Biochemist: The target is the F420-non-reducing hydrogenase iron-sulfur subunit D domain-containing protein: MSFEPKLMGFLCNWCSYAGADLAGVSRYQYPPEIRIVKVMCSARVDPDIVLEMFIQGADGVFVGGCHIGDCHYIKGNYYAQQRMKVVKKLLAKCGLELERLRLEWVSASEGERFAKLMTEFTAQVSELGPSPVSGEQPDIKKLKLLFAAKNVVEDVRVRSLLGKYVEFYEKGNVFGRKMSEEELDGLLDSAMDDEFARVNILLAASNKPVSVKELATTLNLPAKRVLQHIVTLKDRDLMKVSRIEGATPFYQSAQSVRIGGE

The starting nanobody, numbered sequentially along its chain, is: QLQLQESGPGLVKPSETLSLTCTVSGGSISSSGYAWGWIRQPPGKGLEWIGHILSGRYTEYEPSLENRVTISVDTSKNQFSLKLSSVTAADTAVYYCARSKFIYEVDHRGQGTLVTVSS

The predicted pose of the binder on its target:
Amino acid sequence: MSFEPKLMGFLCNWCSYAGADLAGVSRYQYPPEIRIVKVMCSARVDPDIVLEMFIQGADGVFVGGCHIGDCHYIKGNYYAQQRMKVVKKLLAKCGLELERLRLEWVSASEGERFAKLMTEFTAQVSELGPSPVSGEQPDIKKLKLLFAAKNVVEDVRVRSLLGKYVEFYEKGNVFGRKMSEEELDGLLDSAMDDEFARVNILLAASNKPVSVKELATTLNLPAKRVLQHIVTLKDRDLMKVSRIEGATPFYQSAQSVRIGGE
Amino acid sequence: QLQLQESGPGLVKPSETLSLTCTVSGGSISSSGYAWGWIRQPPGKGLEWIGHILSGRYTEYEPSLENRVTISVDTSKNQFSLKLSSVTAADTAVYYCARSKFIYEVDHRGQGTLVTVSS
């Protein structure tokens, strides 16, 4: 029996869901493997929810929104676009194929196009095979990286930066802006890189003590940046000095048992 | 507001199974990105991590306890549990249930319950 992917579809009530209804009524065939969830707007599809689907073992996630300019909630497709861009960056950091997440614009009148997109997405994910975190024996490293991704999108700094994209869209290209979209992208990427660097340090040091030099090589980061992350992890009780050989400390991951902010 | 509350017998006989339940209120154990687990403090000693379950799917246990410990989840009751088999006096401790974010960082912990292993 061939692989049957676990697919989730989040469809905007006004456009993509209506198109799915038209496909059903018109008897256009699309694969039964996809579970459809109606949302009032594609902007309501939070990165957290998409990451949750992957953590639970989904092989692919489809987000359907209105065409640019046709959105019932005016800015909904812009929000969806920015949020899915963030999720794709996070999936890459977790080692999941970007093709497992698809954002498409489908109107209420496009039932045949909806059926075609579903068929194409199902075939695409079928070629990729099962998600590395699906099933009874998930790739634990990638699962922990997905947890880190979820924590990133819940971080106050990250959510604040995502809010600034909204200001850019609403105001357009206004003279005197202090921060461009490219600058916002850079800050967001830096926040993601920092969180994932720390998680990768913890994973590398979980089974054996490691030096800063080893970590700098493994992570392809300057030793100074690795040290900064280690200080942060030690302040959180997530890392300890295991031993010192000459002048070189070796660090090992620890399980925190204290509530932070004591 | 998220709250965690331990419950279960305070006295367990040697060689029997210690069984505790953590009831979660003000939040869902089905939320991803968190681990739900158990920590203990033996008399006069520091806190010791026992184990956790990630999003109801994957368990990790302290290696020295791995053969005796089981952590499970009941999503319908918003509860998770600890079973520690073949207990001895060394298992006497205050037991805490906890939620962790970012893999291992505890952000919420219950008030604790004393379990004494004694004849």

Structural biologist: Structures and binding changes alike are computed, not measured.

Biochemist: Is swapping the binder's glycine 33 to asparagine, leucine 54 to proline and glutamate 105 to aspartate an improvement?

Structural biologist: No, a large predicted step backward. Gly33 grazes the target's Phe147, Lys150 and Asn151, Leu54 rests on its Phe147, and Glu105 on its Arg236 and Leu238. The mutant cannot be placed reliably, and no single swap takes the blame.

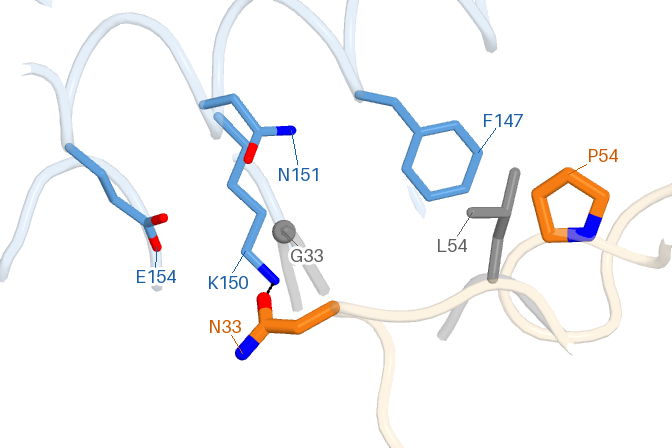
Glycine 33 to asparagine and leucine 54 to proline, old side chains gray and new orange, with target Phe147 and Asn151 in blue. The close-ups each come from a single predicted structure, whose polar contacts are dashed; the text counts only contacts that most of the models share.

Biochemist: Your verdict on phenylalanine 102 to threonine, tyrosine 104 to lysine and aspartate 107 to threonine: help, hindrance or neither?

Structural biologist: A major predicted hindrance. Phe102 meets target Asn151, Tyr104 target Leu238 and Gln255, and Asp107 skims target Ile259. No convincing complex emerges afterward, perhaps because CDR3 loses two aromatic rings.

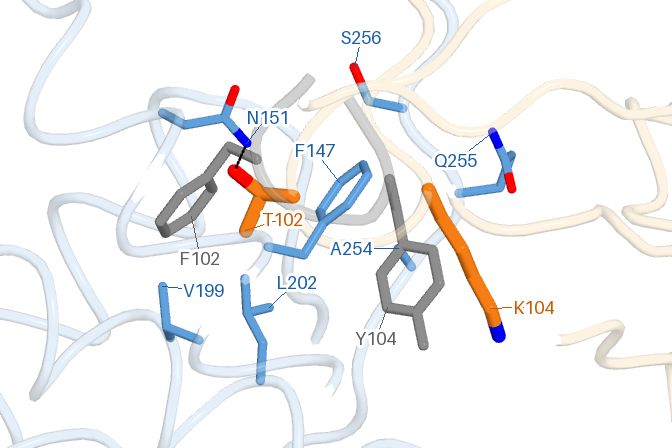
Tyrosine 104 to lysine and phenylalanine 102 to threonine, near target Asn151 and Gln255.

Biochemist: Does glycine 33 to valine make the binder less sticky?

Structural biologist: Yes, far less in the prediction, with no dependable pose. This CDR1 glycine lies close to the target helix bearing Phe147, Lys150 and Asn151, probably leaving no room for a branched side chain.

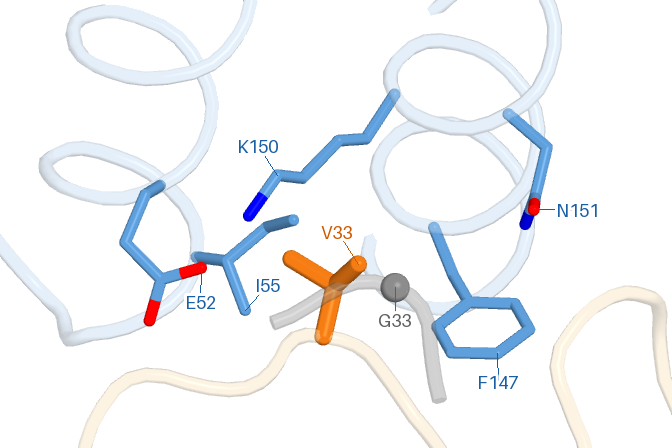
Glycine 33 to valine, beside target Phe147, Lys150 and Asn151.

Biochemist: Does serine 55 to glycine enhance binding?

Structural biologist: Yes, predicted binding improves, making this the running best. In CDR2, serine leans on target Phe147, which glycine only brushes, but the binder's Gly33 and Phe102 gain backbone hydrogen bonds to target Asn151. The loops may settle better against the helix.

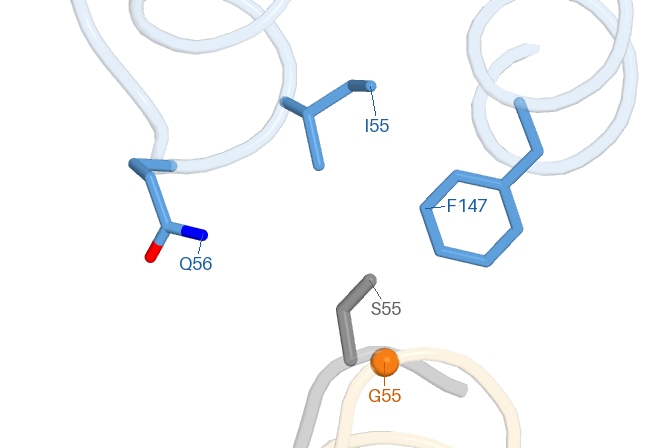
Serine 55 to glycine, near target Ile55, Gln56 and Phe147.

Biochemist: Is valine 106 to phenylalanine an improvement over that running best?

Structural biologist: No, a predicted step backward. The ring keeps valine's contacts with target Val257 and Ile259 and adds Ser256, while the backbone bonds to target Arg258 and Gly260. However, both new bonds to target Asn151 disappear, suggesting that the bulk displaces the loops.

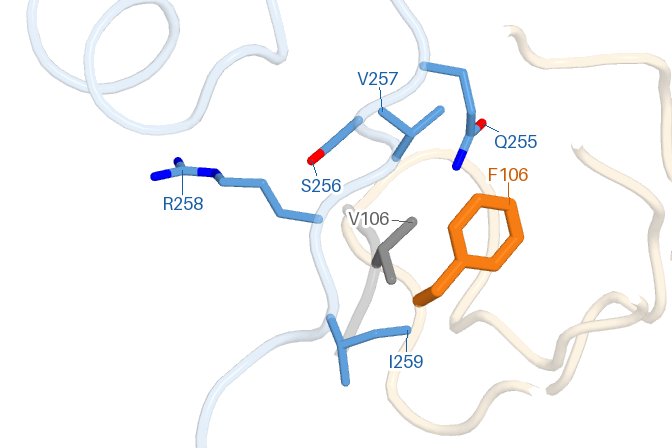
Valine 106 to phenylalanine, beside target Ser256, Val257 and Ile259.

Biochemist: Does lysine 101 to phenylalanine help or hinder?

Structural biologist: It greatly hinders modelled binding. This CDR3 position keeps its contact with target Asn151 and adds Glu154, but binder Gly33 loses its hydrogen bond. Lysine plausibly suits that polar, acidic patch better than a hydrophobic ring.

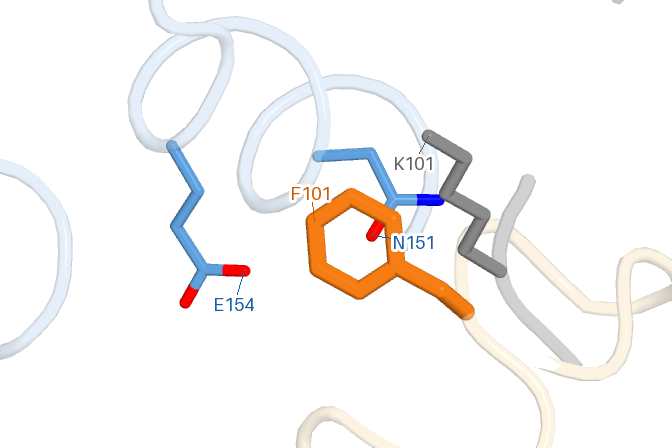
Lysine 101 to phenylalanine, beside target Asn151 and Glu154.

Biochemist: With isoleucine 103 to valine, is the binder less sticky?

Structural biologist: Yes, it is predicted to be much less sticky. Isoleucine just reaches target Val199, valine just reaches target Asn151, and binder Gly33 again loses its bond. Such light contacts hardly explain so large a drop.

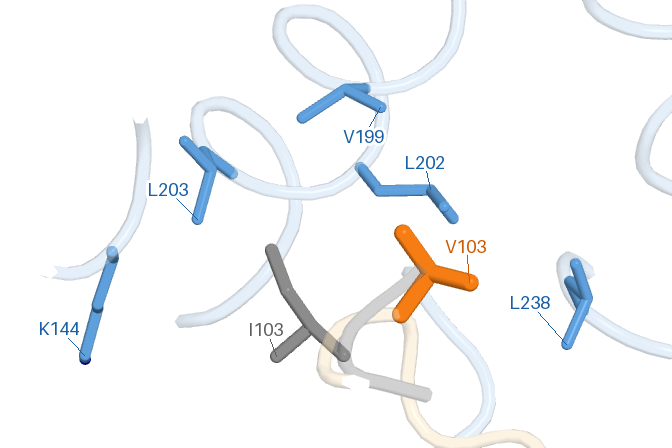
Isoleucine 103 to valine, with target Lys144, Val199 and Leu202.

Biochemist: Does tyrosine 104 to glycine enhance binding?

Structural biologist: No, it reduces computed binding. Tyrosine only skims target Leu238 here, as does glycine, which also grazes target Ser256. Binder Arg109 leaves target Ile259, and a floppier CDR3 may contribute.

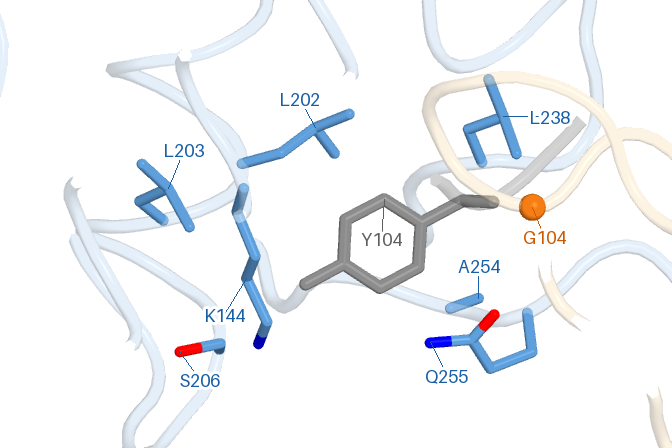
Tyrosine 104 to glycine, near target Leu202, Leu203 and Leu238.

Biochemist: Is tyrosine 34 to glutamine an improvement?

Structural biologist: No, a predicted setback. Tyrosine hydrogen-bonds from CDR1 to target Glu154, whereas glutamine, perhaps too short, merely brushes target Phe147. Both backbone bonds to target Asn151 also go.

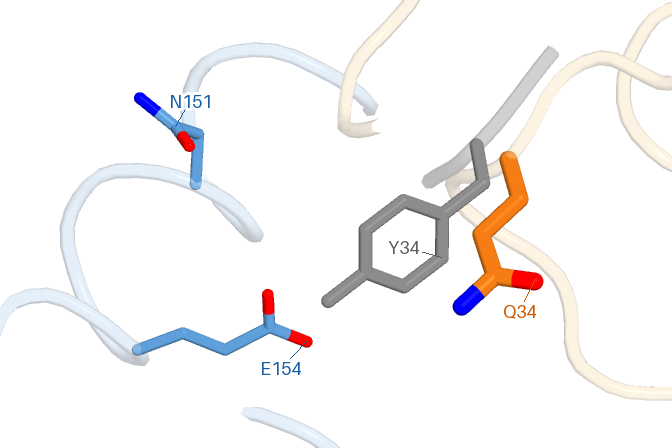
Tyrosine 34 to glutamine, near target Asn151 and Glu154.

Biochemist: Your verdict on glutamate 105 to glutamine?

Structural biologist: A predicted help, and it joins the running best. Glutamine keeps the contact with target Arg236 and adds Gly260. Shedding a negative charge may be useful near the target's Asp235 and Asp237.

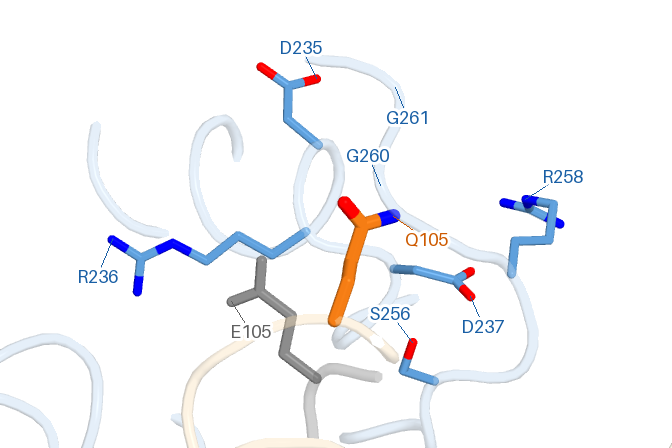
Glutamate 105 to glutamine, among target Asp235, Arg236, Asp237 and Gly260.

Biochemist: Do glycine 55 to arginine, arginine 57 to aspartate and tyrosine 104 to phenylalanine make it less sticky?

Structural biologist: No, stickier in the prediction, so all three carry forward. Arg55 takes over Arg57's hydrogen bonds to the target backbone at Ile55 and Val133, and lies against target Ile55, Leu143 and Phe147. Asp57 makes no lasting contact.

Tyr104, which in the previous running best touches target Asn151 and Arg236 and bonds to Asp155, gives way to a ring nestled against target Leu202, Leu203 and Gln255, with a backbone bond to Ser256. Those leucines should suit phenylalanine, but the swaps share the credit.

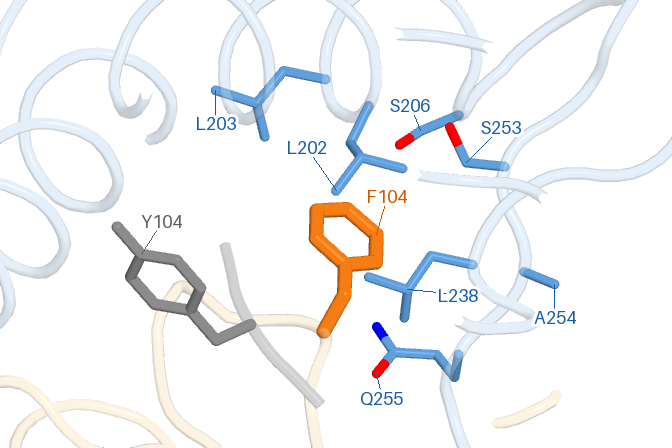
Tyrosine 104 to phenylalanine near target Leu202, Leu203 and Gln255, with the old binder overlaid on the new pose.

Biochemist: Do arginine 55 to alanine, tyrosine 58 to alanine and phenylalanine 104 to glycine enhance binding?

Structural biologist: No, predicted binding falls sharply, with no trustworthy pose. The swaps strip away arginine's hydrogen-bonding group, the tyrosine on target Ile140 and the ring on the target's leucines, probably too many supports at once.

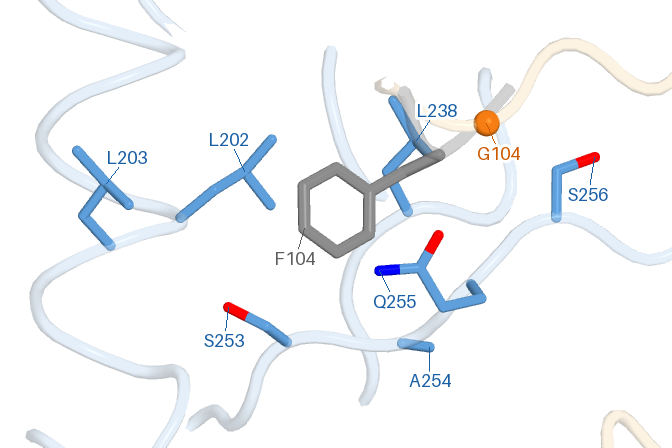
Phenylalanine 104 to glycine, near target Leu202, Leu203 and Ser256.

Biochemist: Is phenylalanine 104 to glycine alone an improvement?

Structural biologist: No, a big step backward in modelled binding. Glycine only grazes target Leu238 and Ser256, losing the leucine packing and the backbone bond. Binder Tyr34 also releases target Glu154, so the ring seems to steady the wider interface.

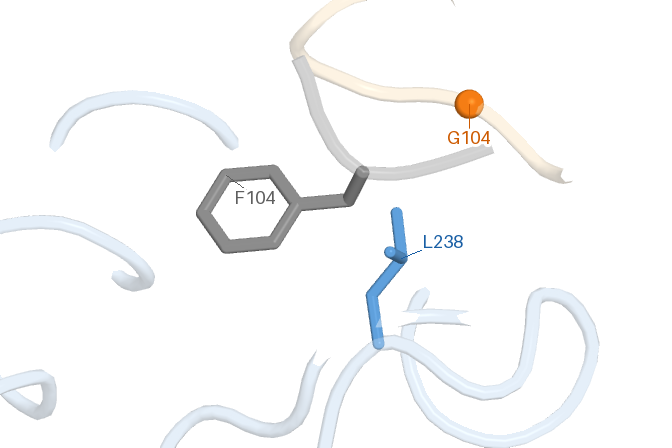
Phenylalanine 104 to glycine beside target Leu238, with the old binder overlaid on the new pose.

Biochemist: Is phenylalanine 102 to glycine a help or a hindrance?

Structural biologist: A predicted hindrance. The ring sits among target Ala148, Asn151, Val152, Glu195 and Val199, while glycine scarcely reaches target Phe147 and Asn151. That likely leaves a gap between two helices unfilled.

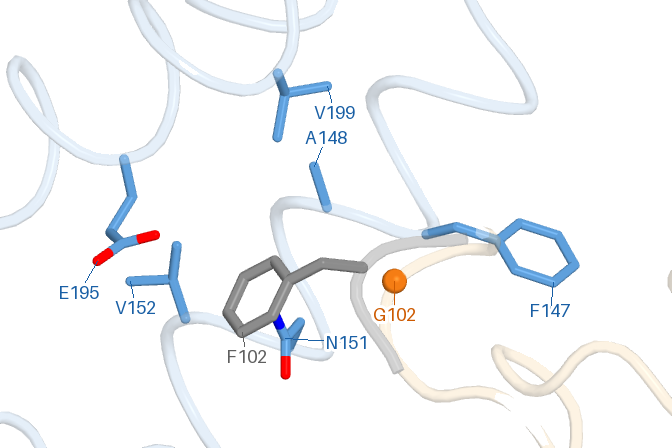
Phenylalanine 102 to glycine, among target Ala148, Asn151, Val152 and Val199.

Biochemist: With serine 32 to tyrosine, isoleucine 103 to glutamate and valine 106 to glutamine, is it less sticky?

Structural biologist: Yes, far less, as modelled. Tyr32 keeps the backbone bonds but loses serine's side-chain bonds to target Glu52 and Gln56. Glu103 gains a salt bridge to target Lys144 but loses isoleucine's contact with target Phe147. Gln106 only skims the target loop around Arg258, where valine sits snugly. Their individual effects cannot be separated.

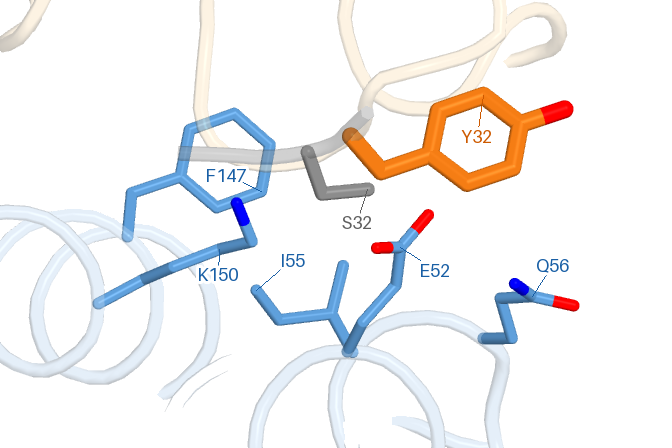
Serine 32 to tyrosine, beside target Glu52, Gln56 and Lys150.

Biochemist: Does tyrosine 58 to glycine enhance binding?

Structural biologist: No, it greatly reduces predicted binding. This CDR2 ring covers target Ile140, while glycine barely reaches that residue or Pro138. Binder Ser32 also loses hydrogen bonds, suggesting that the hydrophobic contact helps position CDR1.

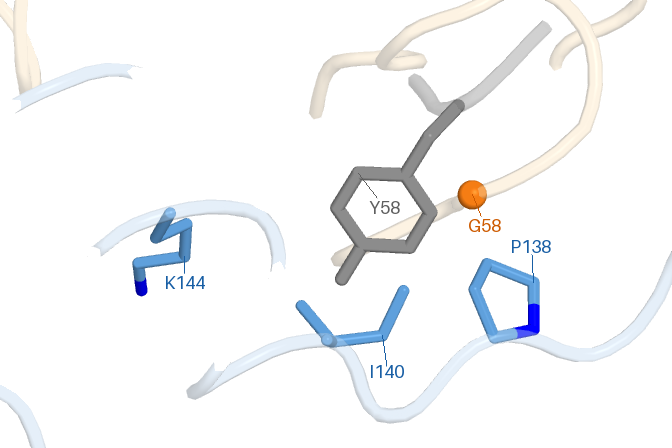
Tyrosine 58 to glycine, near target Pro138, Ile140 and Lys144.

Biochemist: Are glycine 33 to leucine, tyrosine 34 to phenylalanine and leucine 54 to isoleucine an improvement?

Structural biologist: No, a large predicted setback, and the binder shifts. Leu33 meets target Lys150 in place of glycine's bond to Asn151. Phe34 lacks the hydroxyl that bonds to target Glu154, and Ile54 keeps target Phe147 but loses Lys144. Crowding at position 33 would fit the valine mutant, though it isn't isolated here.

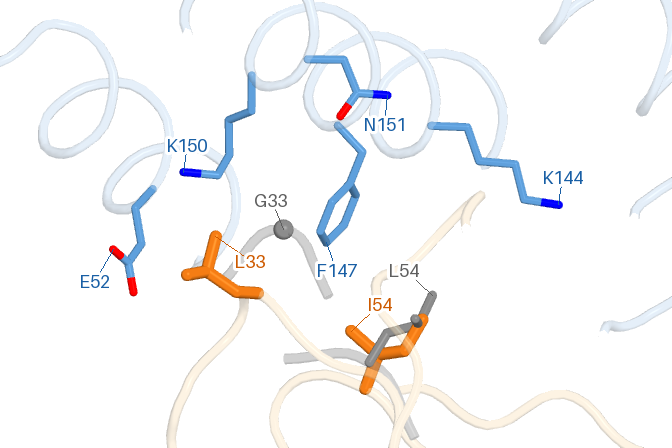
Glycine 33 to leucine and leucine 54 to isoleucine, near target Lys144, Phe147 and Lys150.

Biochemist: Which design is best overall?

Structural biologist: The one carrying serine 55 to arginine, arginine 57 to aspartate, tyrosine 104 to phenylalanine and glutamate 105 to glutamine. Its interface is confidently modelled, and its predicted binding is far better than the start's: QLQLQESGPGLVKPSETLSLTCTVSGGSISSSGYAWGWIRQPPGKGLEWIGHILRGDYTEYEPSLENRVTISVDTSKNQFSLKLSSVTAADTAVYYCARSKFIFQVDHRGQGTLVTVSS

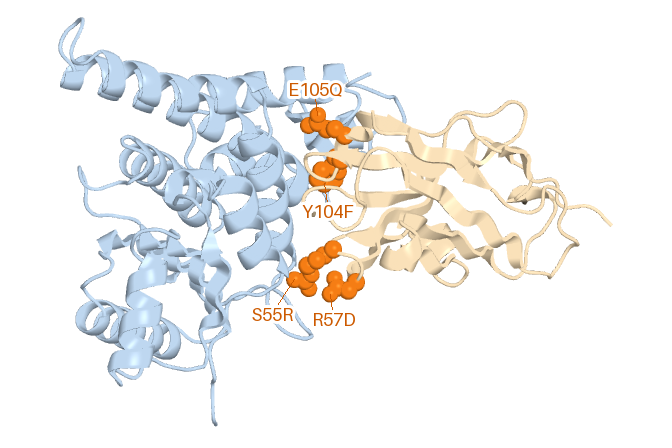
The final complex, target pale blue and binder pale orange, with side chains that differ from the start as orange spheres.

Biochemist: What does this target want from a binder?

Structural biologist: The predictions favor aromatic rings on hydrophobic patches: Phe102 between the target's helices, Phe104 on its Leu202 and Leu203, and Tyr58 on its Ile140. Along the target's Asn151 and Glu154, they favor tiny Gly33, hydrogen-bonding Tyr34 and Lys101 over a ring. They also prefer aliphatic Ile103 and Val106 and neutral Gln105. The binder's Ser32 and Arg55 supply hydrogen bonds, though their support comes from combined swaps. They disfavor bulk at 33, a ring at 106, a shorter side chain at 103 and stripping any of the aromatic anchors.